Engineer: The target is YtrA, an HTH-type transcriptional repressor from Micromonospora, possibly just one domain of it. The site is a mostly helical surface, and the binder is an antibody Fv.

Target sequence: MPRKPVYEQVVDDVTASIRSGTLKPGDKLPTIAELARQYSSSDNPIKRALWILDERGWIEVHQGKGSYVAPEPPA

Starting binder: VH: QVQLVQSGAEVKKPGASVKVSCKAFGYTSTNQLAHWVRQAPGQGLEWVGWINMDNGNTRYAQKFQGRVTMTRDTSISTAYMELSRLRSDDTAVYYCARRSIDNDDRALDYWGQGTMVTVSS VL: DIQMTQSPSSVSASVGDRVTIACQASQSIDDLVNWYQQRPGKAPQLLIYKASSLESGVPSRFSGSGSGTDFTLTINSLQPEDFATYYCQQGLSPTLTFGGGTKLEIK

Computed backbone of the complex, before any changes:
């Protein structure tokens, strides 16, 4: 099977962690730099994933302050 | 067959506000972002912002921050854009456009017919 | 914001010609460029997404290419109905930005 792009891996992993309760509403996500190291990636795929998660309502991205699990994430 | 139908043309004086509506037909879910894009006469496309039809979250272009408010009514599949403190350079056609939030390329695949807003003394 | 610089601003061409329109992003946007056609008096319509994928119903004479910062839209065998303005748009950032447009005039 072809390997998923990093941005899809991050979206899927964060979504799964929120659904399982490992990440709870209001929890702070790792920084872009930390996620880039974790996924052995440059910053752009991480930023892309965080923006997708924000648009879909899973997280709230606050420029310069970090990313947090949304108060009412999707089901 | 998705269709986006916008409210009719508006003529406003400087300092007033305008509220444009965009009703969707043929949709069965709120899993969408409703975008607003304007075009001044003879000019290009300028993004104004989006609203998430499911949760009501918004993002506005910096130029419009503080003057634009986007809302939605999910019971009638309608998005709204209100622009306040109008000035003559706000004269433009205002388009709504929608995309699925599952769409990762941010392409705007459905557009309304546009609403002409004229701001004149 | 990611700026999109589009060139030329206008072009005149004859039916049957090949036309190429360029778009440059101020930073890498991978393949996340979308192209729109706007006929006079009409709303824009999505033409190409993700640099090279044709939207449903778009004729095969349209093609797109590029990645990173430099992108092109090509129209092979230009037809009279292709008289329109073409816009590129970056899709990497949720703050959407458009190129300035290229007006295609048929001689």
């Amino acid at each position: 099977m072809p390997r998923k792009p990093v941005y899809e891996q991050v979206v899927d992993d964060v979504t799964a962690s929120i659904r399982s309760g490992t990440l709870k509403p209001g929890d702070k996500l790792p920084t872009i730099a930390e996620l880039a190291r974790q996924y052995s990636s440059s910053d752009n795929p991480i930023k892309r994933a965080l923006w997708i998660l924000d648009e879909r309502g899973w997280i709230e991205v606050h420029q310069g302050k970090g990313s947090y699990v949304a108060p009412e994430p999707p089901a | 067959q998705v269709q986006l139908v916008q409210s009719g043309a508006e003529v406003k004086k400087p300092g007033a506000s305008v509220k444009v509506s965009c009703k969707a037909f043929g949709y069965t879910s709120t899993n969408q972002l409703a975008h607003w894009v304007r075009q001044a006469p003879g000019q290009g496309l300028e993004w104004v912002g989006w609203i998430n039809m499911d949760n009501g979250n918004t993002r506005y272009a910096q130029k419009f921050q503080g003057r634009v408010t986007m809302t939605r009514d999910t019971s009638i599949s309608t998005a709204y854009m209100e622009l306040s403190r109008l000035r003559s350079d706000d004269t433009a056609v205002y388009y709504c456009a929608r995309r699925s939030i599952d769409n990762d390329d941010r392409a705007l695949d459905y557009w309304g017919q546009g609403t002409m807003v004229t701001v004149s003394s | 914001d990611i700026q999109m610089t589009q060139s030329p601003s206008s072009v005149s061409a004859s039916v049957g010609d090949r036309v190429t329109i360029a778009c440059q992003a101020s930073q890498s946007i991978d393949d996340l460029v979308n192209w729109y056609q706007q006929r006079p008096g009409k709303a824009p319509q999505l033409l190409i997404y993700k640099a090279s994928s044709l939207e449903s119903g778009v004729p095969s004479r349209f093609s797109g290419s590029g990645s990173g910062t430099d992108f092109t839209l090509t129209i092979n065998s230009l037809q009279p109905e292709d008289f329109a303005t073409y816009y590129c748009q970056q899709g990497l950032s949720p703050t959407l930005t458009f190129g300035g447009g290229t007006k295609l005039e048929i001689k």

Analyst: All structures and binding effects here are computed predictions, not laboratory measurements. Binder residues carry H: for the heavy chain or L: for the light chain, and target residues have no prefix. Numbering is sequential along each chain, without an antibody scheme.

In the starting model, Glu55 forms salt bridges with H:Arg99 and H:Arg106, rests against H:Leu33 and H:Trp50, and hydrogen-bonds through its backbone to H:Asn52. H:Arg59 pairs with Asp54 and H:Asp104 with Arg56, while the light chain covers Arg48 and Trp51. Each mutant is compared with the baseline, meaning the best design so far.

Engineer: I'm worried H:A107Y might wreck binding. Should I be?

Analyst: No, it is predicted to enhance it. Neither alanine nor tyrosine at this CDR-H3 position touches the target steadily. Elsewhere, H:Asp102 gains a salt bridge with Arg56, H:Asp105 gains one with Arg48, and L:Asp30 hydrogen-bonds to Asn44. L:Lys50 also stops crowding the similarly charged Arg48. The larger ring may help indirectly by repositioning the loops. H:A107Y joins the baseline.

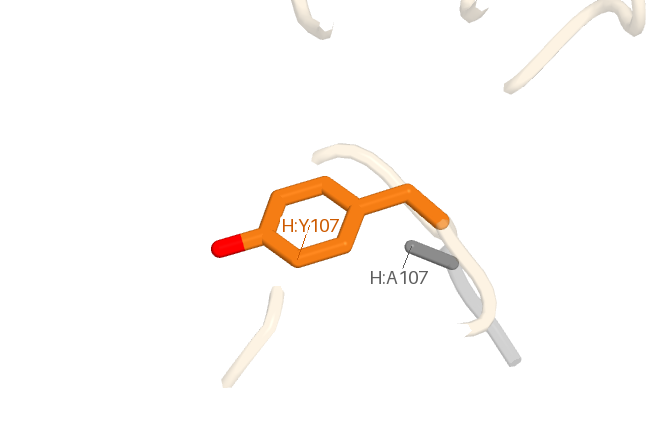
H:A107Y is shown with the old side chain gray and the new one orange; target residues, blue in close-ups, are too distant to appear here. Only one of the repeated predictions is pictured each time, with dashes for its possible hydrogen bonds; some don't hold up in repeat predictions, and the text doesn't count them.

Engineer: True or false: H:I101L would cost the binder some of its binding.

Analyst: False; it gains predicted binding. In the baseline, this CDR-H3 isoleucine only leans on Arg56. Leucine, the same size but branched farther from the backbone, lies against both Glu55 and Arg56 and makes a backbone hydrogen bond to Arg56, suggesting a better fit. Meanwhile Trp51 exchanges its contacts with L:Leu92 and L:Ser93 for one with H:Arg59, and L:Leu92 meets Asn44. This substitution is carried forward too.

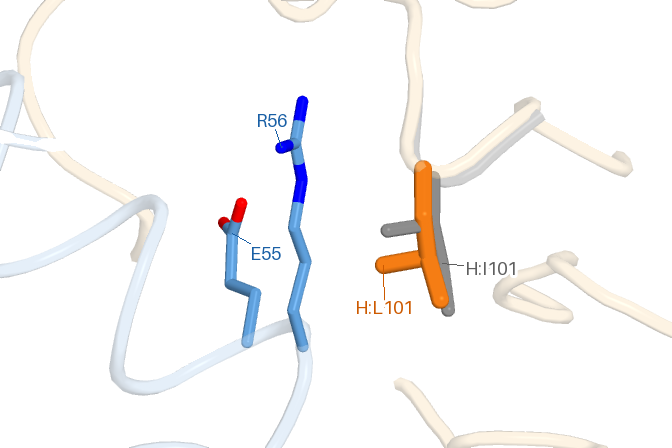
H:I101L is shown with target residues Glu55 and Arg56.

Engineer: Should I expect H:R99Q to leave binding intact, or change it?

Analyst: Expect a change, much for the worse. The CDR-H3 arginine forms a salt bridge with Glu55, whereas the shorter, uncharged glutamine hardly reaches it. Losing that charge pair is the likeliest cause, although some packing on Trp51 and Asn44 goes too. The baseline keeps arginine.

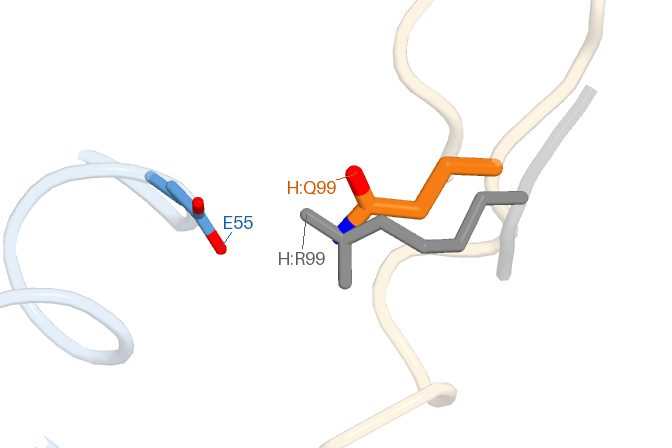
H:R99Q is shown beside the target's Glu55.

Engineer: Can you tell me whether H:L33H improves or worsens binding?

Analyst: It worsens it in the model. Both side chains rest against Glu55 from CDR-H1, but with histidine, H:Leu101 loses its packing on Glu55 and Arg56, and Trp51 trades H:Arg59 for L:Leu92 and L:Ser93. The rigid, polar ring may disturb its neighbors' fit. Leucine stays.

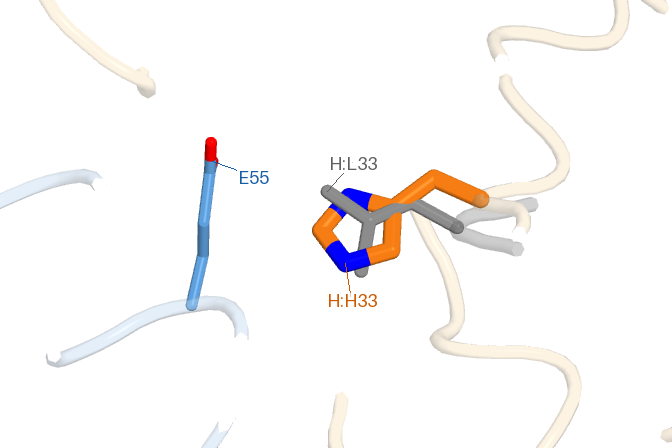
H:L33H appears next to the target's Glu55.

Engineer: Does the H:R99G mutant outperform the baseline at binding?

Analyst: No, it is predicted to underperform badly. Glycine has no side chain to replace arginine's salt bridge with Glu55, and it may also loosen the loop. The mutant cannot be placed reliably on the target, so its contacts are unknown. It is set aside.

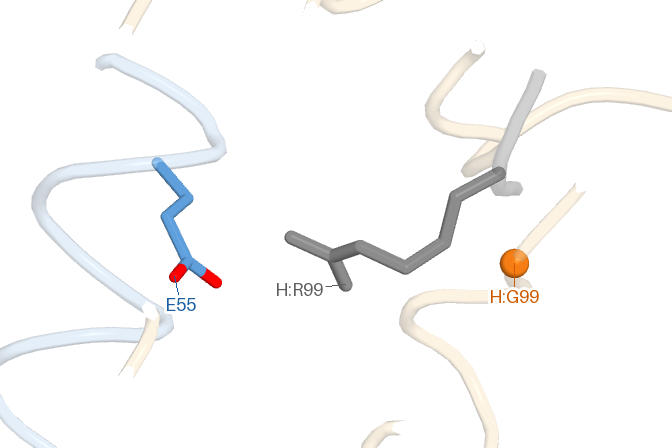
H:R99G is drawn with the target's Glu55.

Engineer: Does the H:D102S mutant retain less affinity than the baseline?

Analyst: No, its predicted affinity is about the same. The CDR-H3 aspartate forms a salt bridge with Arg56, which serine only grazes. That bridge seems dispensable, perhaps because H:Asp104 already pairs with the same arginine. With no clear gain, the baseline is unchanged.

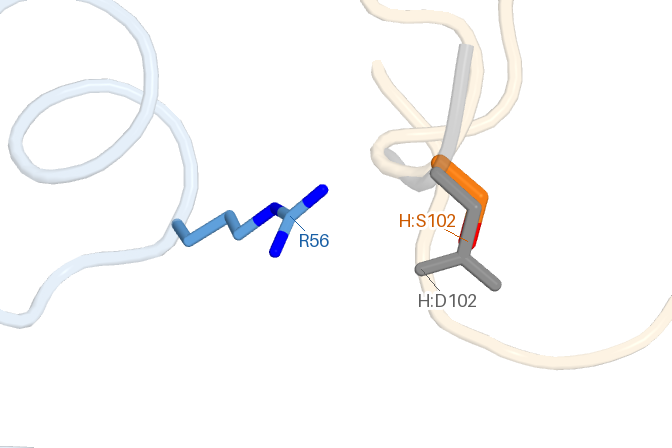
H:D102S is shown near the target's Arg56.

Engineer: Should I worry that H:D105L might damage binding?

Analyst: Yes, binding is predicted to worsen. This CDR-H3 aspartate pairs with Arg48, while leucine finds no lasting contact. The hydrogen bond from H:Asp104 to Tyr7 and the packing of H:Arg59 on Trp51 also disappear. A hydrophobic side chain seems a poor replacement for Arg48's charge partner, so aspartate remains.

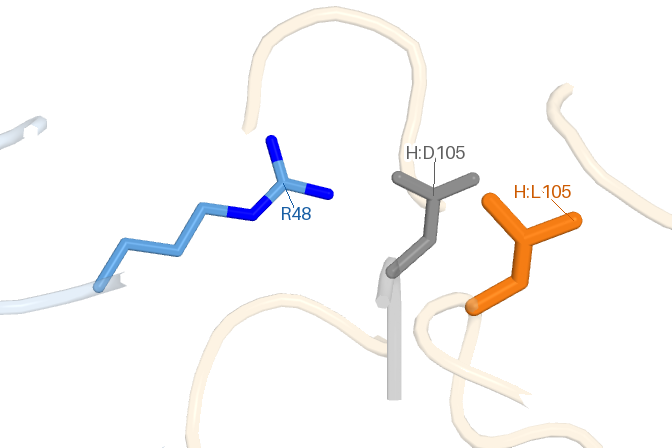
H:D105L appears with the target's Arg48.

Engineer: True or false: H:L33R would cost some binding.

Analyst: True, the model has it losing binding. Arginine keeps leucine's packing against Glu55 and adds a salt bridge to it, and H:Asn55 gains a hydrogen bond to that glutamate's backbone. However, H:Arg99 loses its own bridge, and H:Leu101 no longer rests on Glu55. The newcomer appears to displace a more useful partner, and it is not kept.

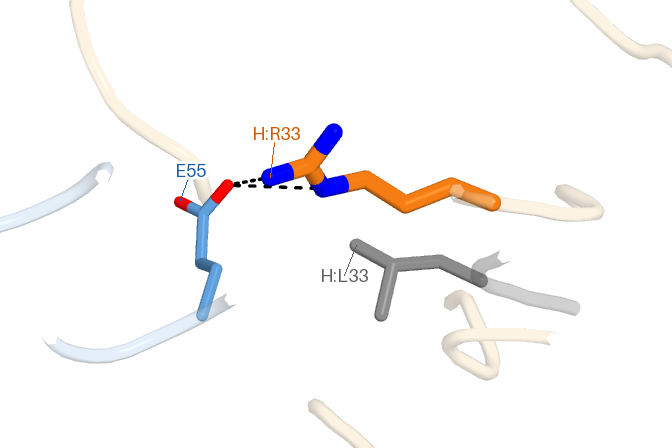
H:L33R is drawn beside the target's Glu55.

Engineer: Should I expect L:L32V to leave binding intact, or change it?

Analyst: Expect it to stay essentially intact. Leucine in CDR-L1 lies against Arg48, and the shorter valine only brushes it. L:Ser93 picks up contact with Trp51, while H:Leu33, H:Arg59 and H:Asp104 each lose an interaction. These shifts don't explain why binding holds, but close packing here seems optional. The baseline keeps leucine.

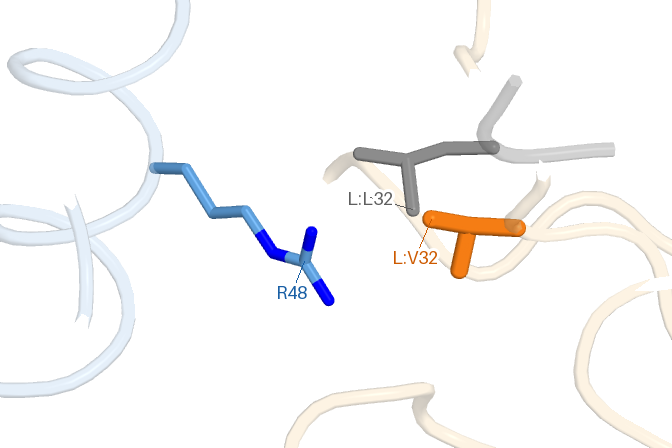
L:L32V is shown with the target's Arg48.

Engineer: Does H:D104Y improve or worsen binding?

Analyst: Neither; it looks neutral in the prediction. The CDR-H3 aspartate touches Tyr7 and Ile52, hydrogen-bonds to Tyr7 and pairs with Arg56, but sits near the negative Glu8. Tyrosine extends the packing to Glu8 and Val11, loses the Tyr7 hydrogen bond, and replaces the Arg56 salt bridge with a hydrogen bond. The backbone hydrogen bond to Arg48 survives, though L:Lys50 again approaches that arginine's like charge. Gains and losses plausibly cancel, and aspartate stays.

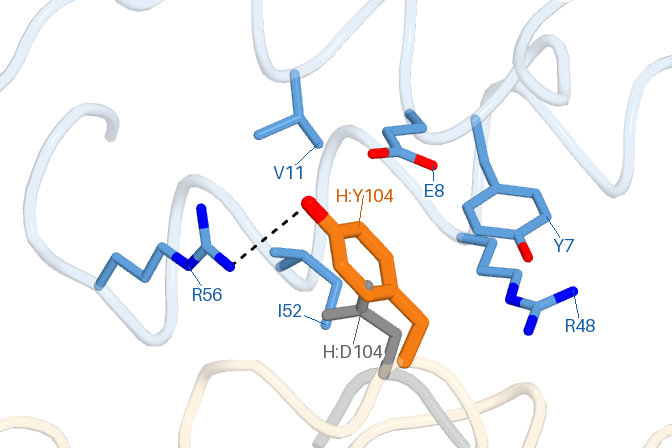
H:D104Y is shown among target residues Tyr7, Glu8, Val11, Arg48, Ile52 and Arg56.

Engineer: Does the H:L101V mutant outperform the baseline?

Analyst: No, its computed binding is far weaker. Valine still touches Arg56 but lacks leucine's contact with Glu55 and backbone hydrogen bond to Arg56. Hydrogen bonds to Tyr7 and Asn44 vanish elsewhere. Valine and isoleucine both branch next to the backbone and both trail leucine, so shape and reach probably matter beyond hydrophobicity alone. Leucine is retained.

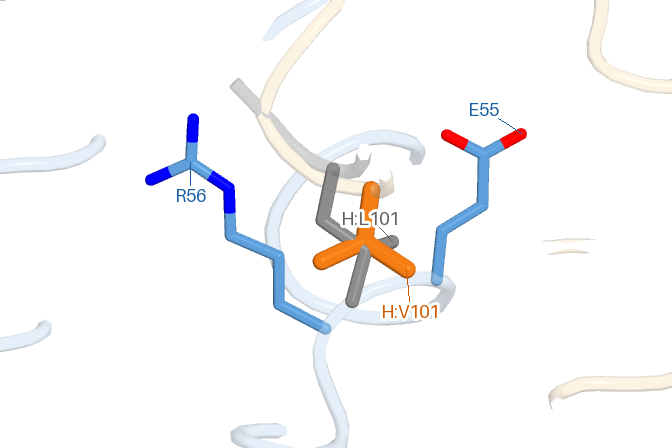
H:L101V appears beside target residues Glu55 and Arg56.

Engineer: Does the H:N55Q mutant retain less affinity than the baseline?

Analyst: Yes, it is predicted to retain less. The CDR-H2 asparagine only skims Arg56 and Gly57. The longer glutamine reaches Pro74, and H:Asn57 gains a hydrogen bond to the backbone of Asp54. These added contacts don't account for the decline. The substitution is dropped.

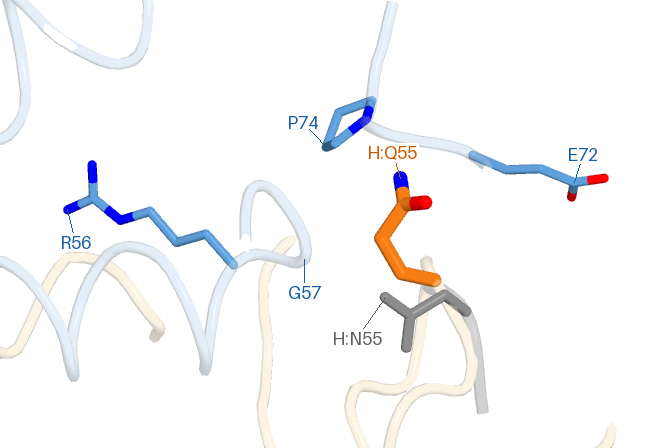
H:N55Q is drawn with target residues Arg56, Gly57, Glu72 and Pro74.

Engineer: I'm worried L:L32N might wreck binding. Should I be?

Analyst: Yes, predicted binding falls sharply. Leucine's packing against Arg48 dwindles to a glancing touch, and L:Lys50 comes close to that positive side chain. Yet valine gives up the same packing harmlessly, and H:D104Y tolerates the same lysine approach. Asparagine's polarity may therefore be the problem, in a spot that suits a nonpolar group. The baseline stands.

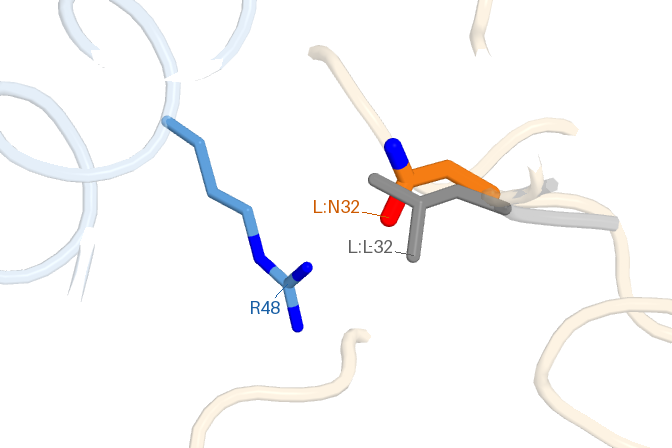
L:L32N is shown next to the target's Arg48.

Engineer: True or false: H:R99Y would cost the binder some binding.

Analyst: True, and the predicted loss is large. Tyrosine makes only marginal contact with Glu55, where arginine forms a salt bridge. Trp51 also shifts from H:Arg59 to L:Leu92 and L:Ser93. Polar, tiny and aromatic replacements all fare far worse here, which points to a need for arginine's well-placed positive charge. Arginine stays.

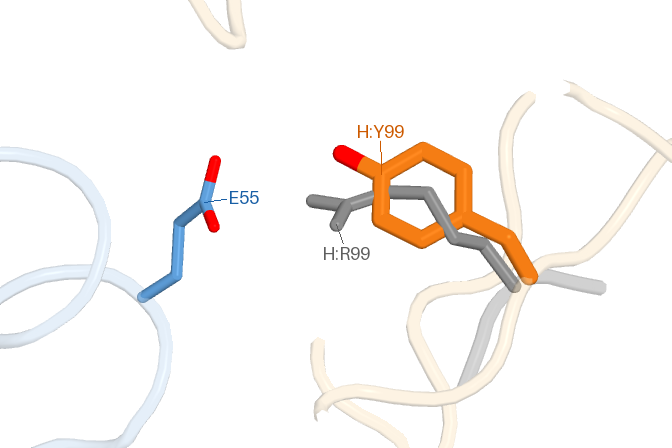
H:R99Y appears with the target's Glu55.

Engineer: Would H:D104E leave binding intact, or change it?

Analyst: It is expected to leave it intact. Glutamate reproduces aspartate's interactions with Tyr7, Arg48, Ile52 and Arg56, along with the unfavorable closeness to Glu8. The position seems to accommodate the extra methylene without benefiting, so the baseline keeps aspartate.

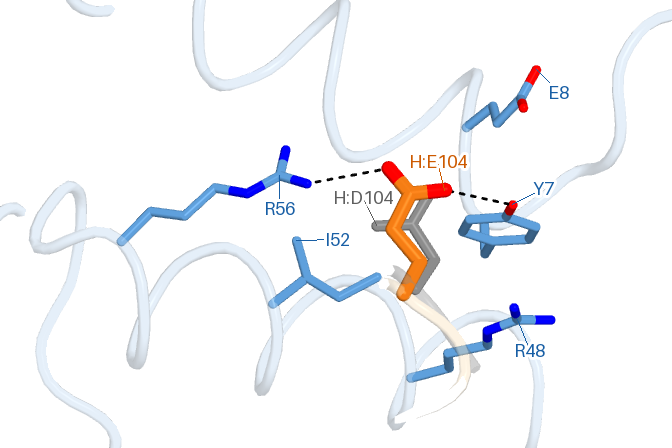
H:D104E is shown among target residues Tyr7, Glu8, Arg48, Ile52 and Arg56.

Engineer: Can you tell me whether L:P94R improves or worsens binding?

Analyst: It improves it, according to the prediction. Proline and arginine both rest against Trp51 from CDR-L3, and no new salt bridge appears. Elsewhere, H:Arg59 leaves Trp51, and H:Asp104 is no longer close to Glu8. Reduced repulsion could help, as could a positive group near an aromatic ring, but the contacts don't settle the cause. L:P94R joins the baseline.

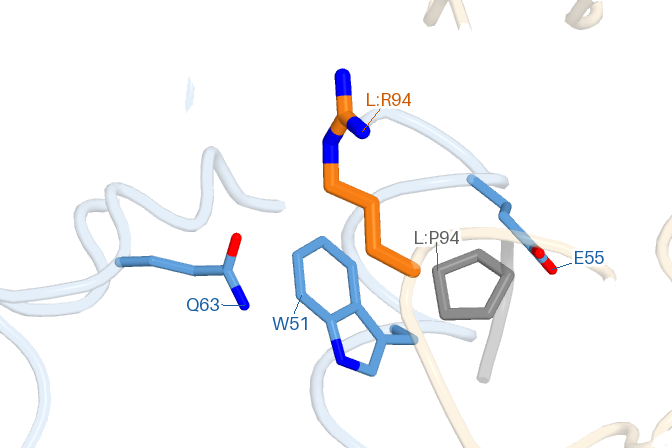
L:P94R is drawn with target residues Trp51, Glu55 and Gln63.

Engineer: Which design comes out best overall?

Analyst: The one combining H:A107Y, H:I101L and L:P94R. It is predicted to bind far better than the start, and its interface is modelled with confidence.

Final binder: VH: QVQLVQSGAEVKKPGASVKVSCKAFGYTSTNQLAHWVRQAPGQGLEWVGWINMDNGNTRYAQKFQGRVTMTRDTSISTAYMELSRLRSDDTAVYYCARRSLDNDDRYLDYWGQGTMVTVSS VL: DIQMTQSPSSVSASVGDRVTIACQASQSIDDLVNWYQQRPGKAPQLLIYKASSLESGVPSRFSGSGSGTDFTLTINSLQPEDFATYYCQQGLSRTLTFGGGTKLEIK

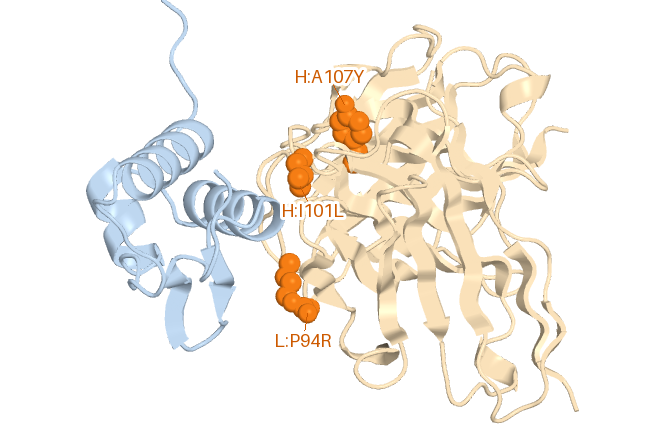
The whole final complex is shown with the target pale blue, the binder pale orange and the side chains that differ from the start as orange spheres.

Engineer: What does this target want from a binder?

Analyst: The predictions favor an interface centered on Glu55, with H:Arg99 and H:Arg106 supplying positive charge and H:Leu33, H:Trp50 and H:Leu101 packing around it. They favor an acid at H:105 and a nonpolar side chain at L:32 for Arg48, arginine at L:94 against Trp51, and tyrosine at H:107, probably as indirect support. H:Trp50, H:Asn52, H:Arg59 and H:Arg106 make contacts but are never varied, so their importance is untested, as is that of the light-chain residues around Asn44.

There is latitude at H:102, which accepts serine, and H:104, which accepts glutamate or tyrosine. The predictions argue most strongly against replacing H:Arg99, shortening H:Leu101 to valine or putting asparagine at L:32. They also disfavor histidine or arginine at H:33, leucine at H:105 and glutamine at H:55. An added contact does not ensure better predicted binding, especially when it displaces an existing partner of Glu55.